Side-chain substitutions in a nanobody directed at TonB

The target is the energy transducer TonB from Xanthocytophaga.

Target sequence: MISSTQKEEYPIDTTAFTDSVAFCACFIEQIPEFPGGRWELAQYLHQNIRWPTTATDASGVVYIRFLVNTDGSISNIEVIKGIHPDFDAEAVRVVQHMPKWKPGKSYGEIIAQEYTLPIRFILSSNSPN

Starting nanobody, numbered sequentially like the target: QVQLQESGGGLVQAGGSLRLSCAASGSTLGSYNVGWYRQAPGKEREQVAGIRIDGSTRYADSVKGRFTISRDNDTVYLQMNSLKPEDTAVYYCAAFTFELEEIITIRIYWGQGTQVTVSS

All structures and outcomes here are computed, with a prediction deciding each comparison in place of a laboratory measurement.

Predicted affinity following F98Y, I104R and I108V turns out lower than for the starting design, the initial reference. In that design, binder F98 rests against target W39, A42, Q43 and H46, I104 against L41, A42 and L45, and I108 against L123. The variant cannot be placed reliably. Arginine among nonpolar residues is a plausible cause, though its effect is not isolated.

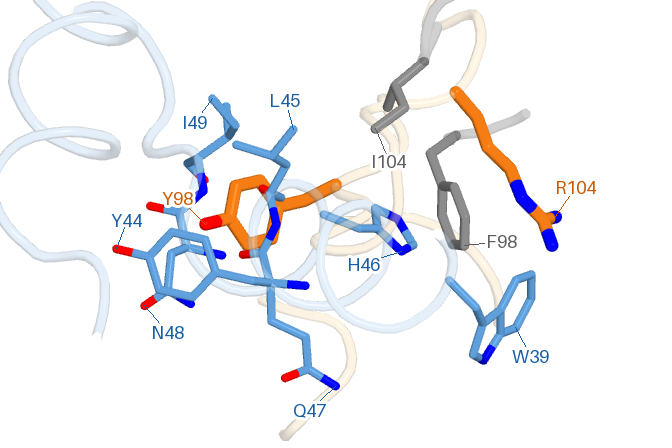
I104R and F98Y laid onto the earlier pose near target W39, L45 and H46, with old side chains gray, new ones orange and target residues blue. Here and below, any dashes link polar atoms that lie close in one sampled model; the text follows the consensus of the predictions, so the two can differ.

With F96W, I104V and I106K included, the binder is expected to underperform the reference. The original residues touch target W51, the L41–L45 helical surface and I49, respectively, and the new complex is too uncertain to interpret. Any of the three could disturb this largely hydrophobic fit.

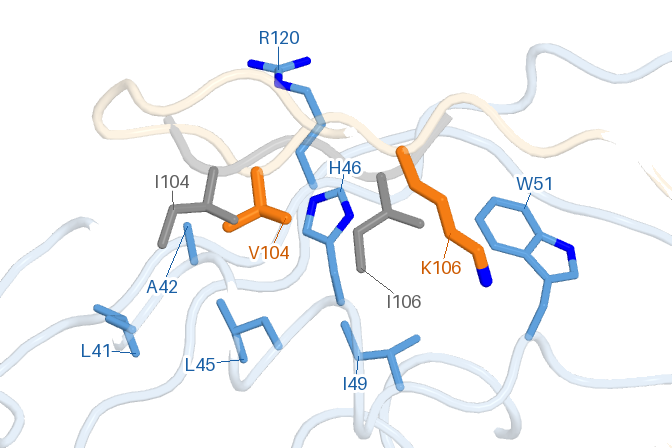
I104V and I106K with target L41, L45, I49 and W51.

I106D likely disfavors complex formation. Binder I106 contacts target I49 while its backbone hydrogen-bonds to R120 and I122, as in a β-sheet. Aspartate alone leaves no dependable binding geometry, probably because its charge is costly to bury and it forms strands poorly.

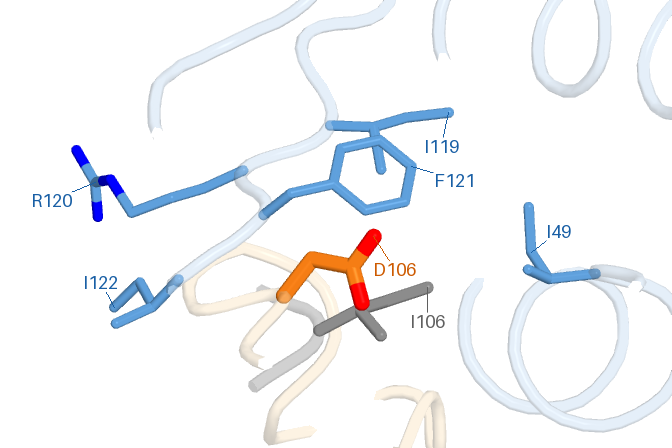
I106D laid onto the earlier pose beside target I49 and I119 to I122.

For I53T, the predicted direction of binding is upward, and this variant becomes the reference. Binder I53, in CDR2, only grazes target H46, and threonine makes no persistent contact here. Elsewhere, binder F96 gains a backbone hydrogen bond to H46 and I106 loses touch with I49. The benefit may be indirect, as the local contacts do not explain it.

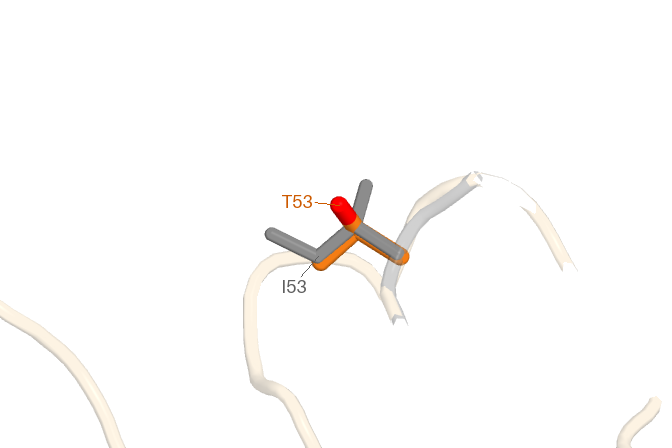
I53T with the old binder laid onto the new pose and no target residue close enough to draw.

Modelled affinity following E99H and T105I falls. Binder position 99 has no lasting target contact in either form, and isoleucine at 105 meets target R120 and I122 just as threonine does. Binder I103 loses contact with target I119, hinting at a shifted strand, but the cause is unresolved.

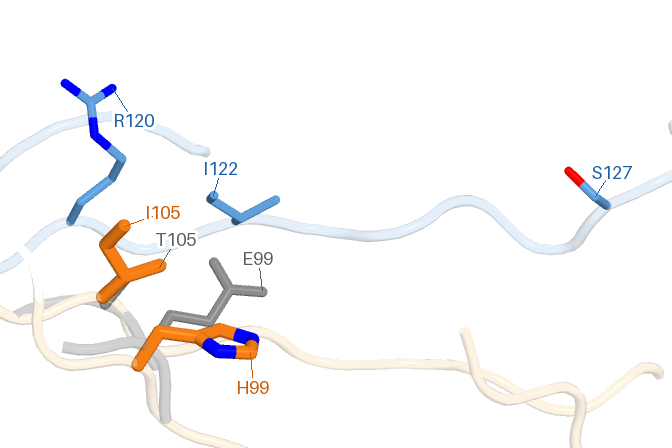
T105I and E99H with target R120, I122 and S127.

A binder carrying L100D and I104V is predicted to trail the reference. Binder L100 normally lies against target R38 and W39, and I104 against R38, L41, A42 and L45. No credible arrangement emerges for the variant. Both changes remove hydrophobic surface, which a possible attraction between aspartate and R38 apparently cannot offset.

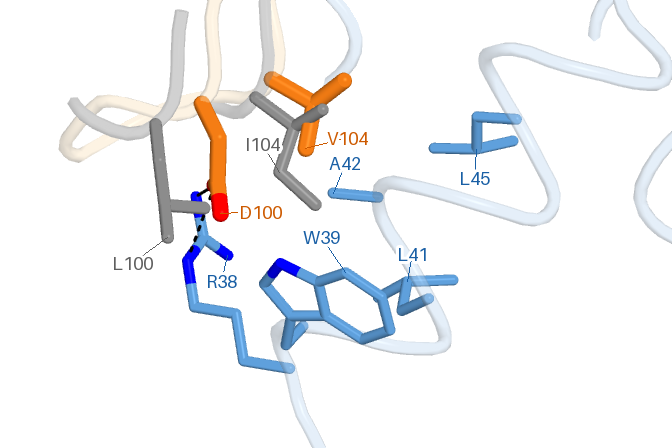
I104V and L100D with target R38, W39, L41, A42 and L45.

R107L likely leaves complex formation about the same and is not retained. Leucine keeps the contact with target I122 but gives up arginine's contact and hydrogen bond with S124, while binder I106 parts from H46. Neither that bond nor the positive charge appears essential.

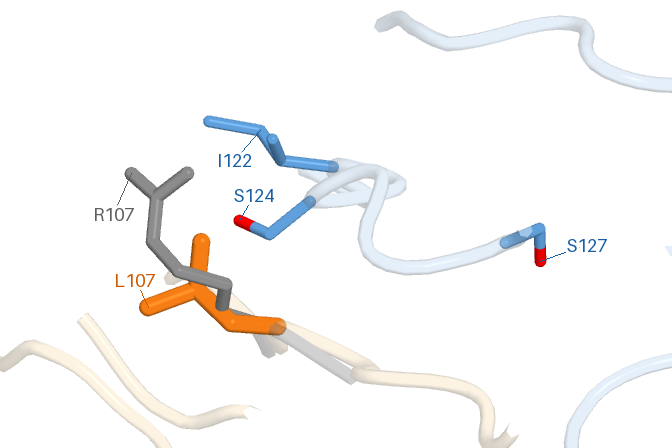
R107L with target I122, S124 and S127.

With F96L and I108L, computed binding moves sharply upward, and both enter the reference. Binder L96 keeps its backbone hydrogen bond to target H46 and adds side-chain contact with H46 and W51. L108 preserves isoleucine's contacts with W51 and L123 and its backbone bonds to I122 and S124. Between them, binder I106 trades H46 for I49 and W51. The leucines seem to permit a closer hydrophobic fit around W51, although their contributions cannot be separated.

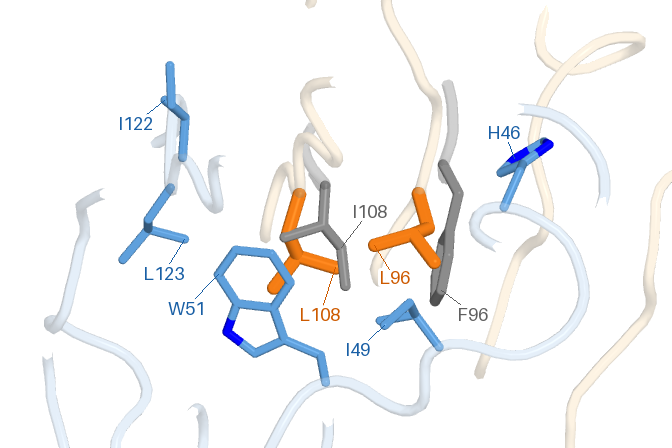
I108L and F96L with target H46, I49, W51 and L123.

Predicted affinity following R107E is lower. Like arginine, glutamate touches target I122 and S124 and hydrogen-bonds to S124, so contacts do not account for the decline. Since neutral leucine is tolerated, the negative charge may be responsible.

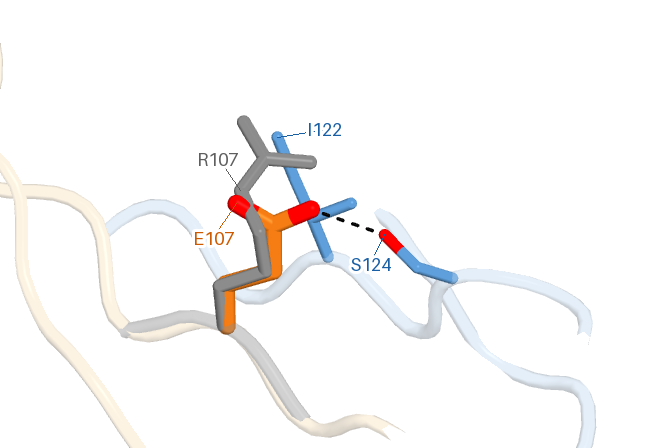
R107E with target I122 and S124.

Once L96N is included, the binder is expected to fall far short of the reference. The backbone bond to target H46 survives, but the side-chain contacts with H46 and W51 disappear. Binder I106 also loses target I49, and binder Y37 loses target T53. Asparagine resembles leucine in size but is polar, which suggests that this site depends on nonpolar surface.

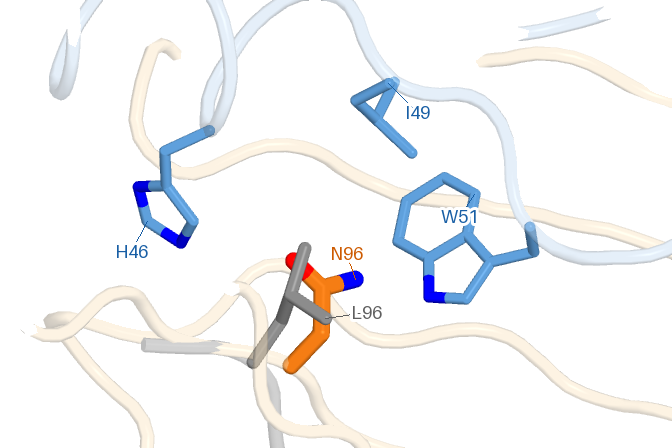
L96N with target H46, I49 and W51.

R52F with F98Y likely disfavors complex formation. Binder F52 still touches target Q47 but cannot supply arginine's hydrogen bond to its backbone. Binder Y98 gains a hydrogen bond to target Q43 while losing W39. The new bond seems insufficient compensation, though either substitution could dominate.

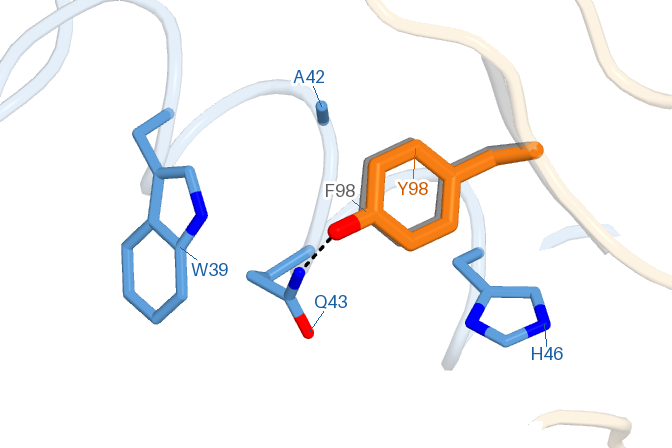
F98Y with target W39, A42, Q43 and H46.

For Y32R, I103V and I106T, predicted binding runs steeply downward. Binder Y32 has no regular partner, whereas I103 covers target V61 and P118 to R120, and I106 sits among L45, I49 and W51. The variant's placement is uncertain. Shrinking both isoleucines and making one site polar plausibly undermines the strand's anchoring.

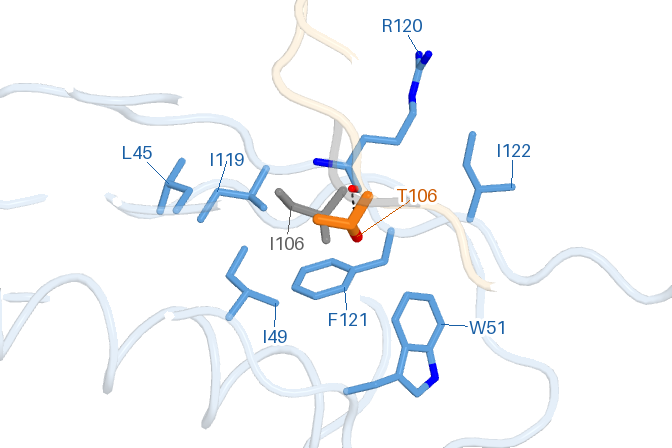
I106T with target L45, I49, W51 and I119 to I122.

Modelled affinity following Y32F and F98M is essentially unchanged, and the reference stands. Binder position 32 remains without a stable contact, and methionine retains target W39, A42 and H46 while releasing Q43. Binder E44 loses target T54, and L96 no longer leans on H46. A flexible nonpolar side chain appears able to replace the ring at 98.

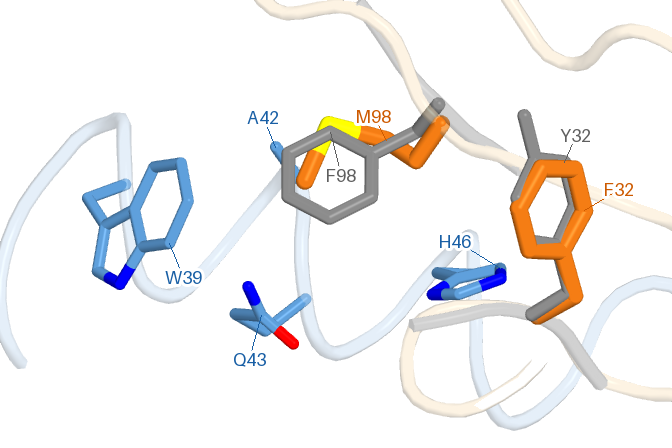
F98M and Y32F with target W39, A42, Q43 and H46.

With I104R, R107H and Y109T, the binder is predicted to perform far below the reference. Binder I104 ordinarily fits against the target helix from R38 to L45, while R107 and Y109 both meet S124. The variant has no trustworthy bound structure. Arginine at 104 is again suspect, since it would bring charge to a hydrophobic site near target R38, but it is not tested alone.

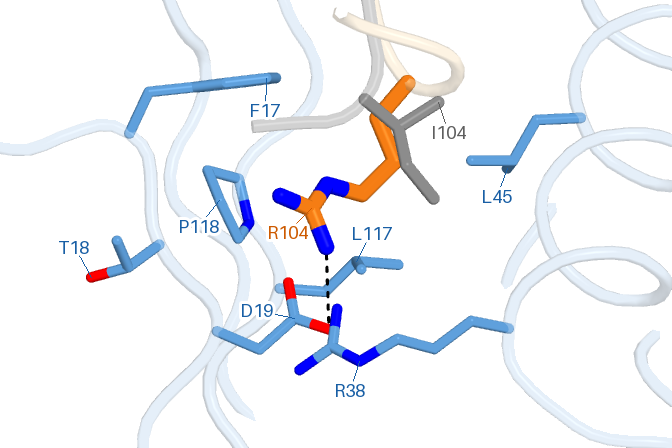
I104R with target F17, D19, R38, L45 and P118.

R52G with L100I likely disfavors complex formation. Glycine gives up binder R52's contact and hydrogen bond with target Q47, whereas isoleucine at 100 keeps R38 and W39 and adds A42. Also lost are a hydrogen bond from binder T53 to Q47 and the contacts of binder E44 with target T54 and binder R107 with S124. A loosened hold on Q47 is the more evident explanation, although unproven.

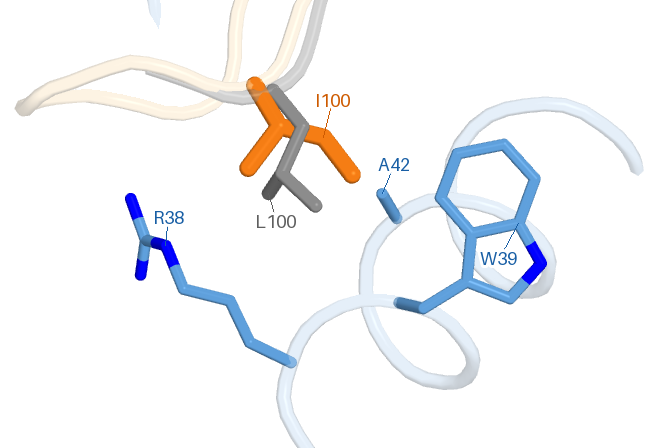
L100I with target R38, W39 and A42.

For S31L, I106V and L108V, the computed direction of binding is strongly downward. Binder position 31 loses a marginal contact with target H46. Both valines keep their backbone bonds, but V106 no longer reaches target L45. Binder F98 gains L45 and W110 gains W51, while framework residues Y37, E44 and R45 detach from target T53 and T54. The shorter side chains may cause the binder to settle differently.

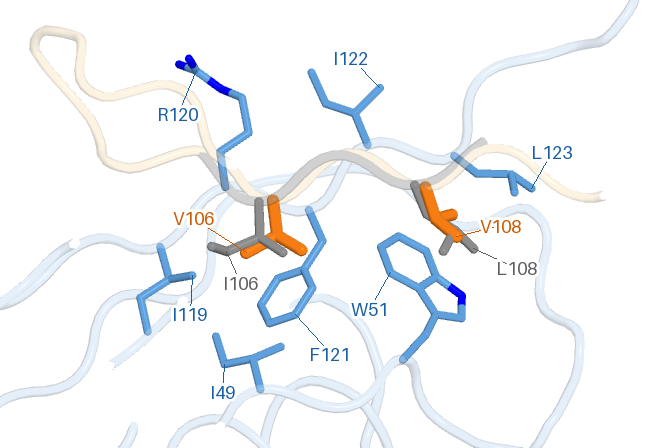
I106V and L108V with target I49, W51 and I119 to L123.

Predicted affinity following L100P is much lower. Proline loses leucine's contacts with target R38 and W39, and binder E44 separates from target T54. Besides uncovering the tryptophan, proline restricts the backbone and may distort the CDR3 turn.

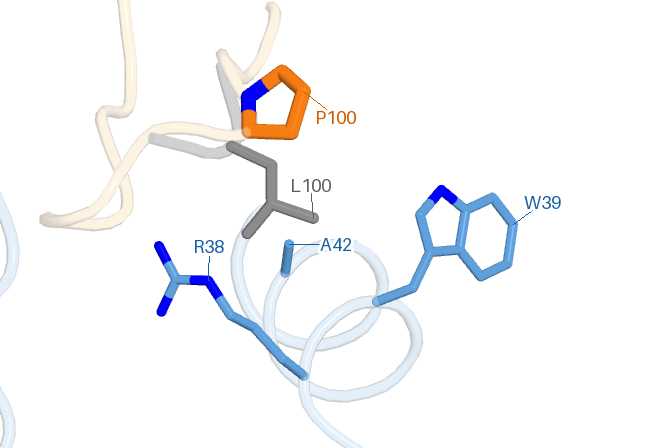
L100P with target R38, W39 and A42.

With N33V, F98M and I106L included, the binder is expected to outbind the reference, and all three are kept. Binder V33 exchanges a hydrogen bond to the backbone of target H46 for contact with both H46 and Q47. M98 again releases Q43, and L106 trades W51 for H46 while retaining L45, I49 and its backbone bonds. Binder R52, T53 and T105 gain hydrogen bonds to target N48, Q47 and R120, respectively, as binder R107 loses its bond to S124. Because F98M is neutral alongside Y32F, the gain may arise at 33 or 106.

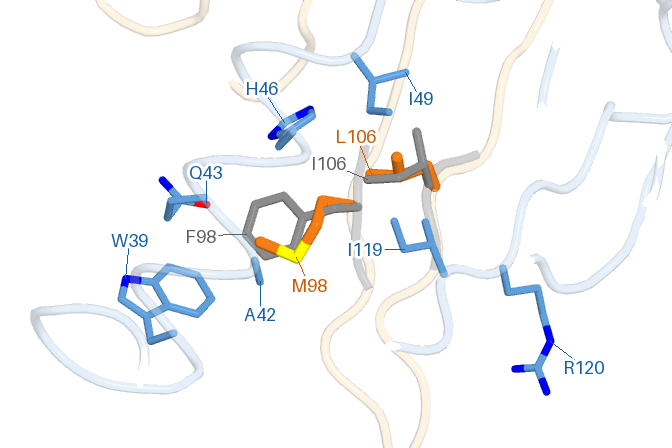
I106L and F98M with target W39, A42, H46 and I49.

This variant is the best overall. It carries N33V, I53T, F96L, F98M, I106L and I108L, has a confidently modelled interface, and is predicted to bind far better than the starting design.

Final sequence: QVQLQESGGGLVQAGGSLRLSCAASGSTLGSYVVGWYRQAPGKEREQVAGIRTDGSTRYADSVKGRFTISRDNDTVYLQMNSLKPEDTAVYYCAALTMELEEIITLRLYWGQGTQVTVSS

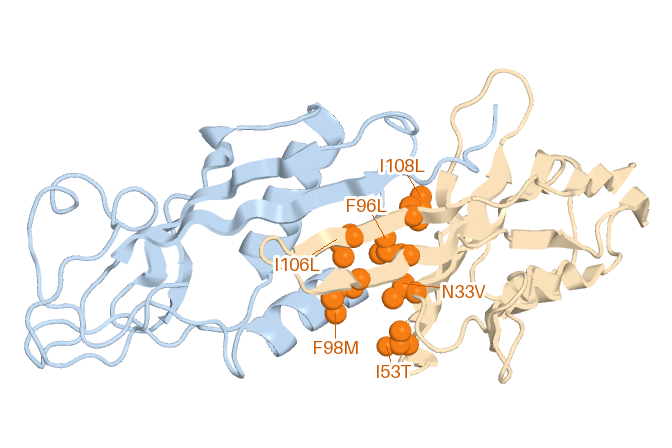
The whole final complex, with the target pale blue, the binder pale orange and side chains that differ from the start as orange spheres.

The predictions favor a CDR3 strand that pairs through binder positions 104, 106 and 108 with the backbone of target R120, I122 and S124, while presenting full-sized aliphatic side chains to L41, L45, I49, W51 and L123. Isoleucine at 104 and leucine at 106 and 108 serve this role, with binder I103 covering target V61 and P118. Along the target helix, the preferred binder residues are leucine at 96 against H46 and W51, phenylalanine or methionine at 98, and leucine at 100 against R38 and W39. Binder R52 and T53 provide hydrogen bonds around target Q47 and N48, with V33 alongside, and position 107 accepts arginine or leucine.

Single substitutions argue against asparagine at binder position 96, proline at 100, and acidic residues at 106 or 107. Combined substitutions suggest, less firmly, avoiding arginine at 104, shorter side chains along the strand, and removal of R52.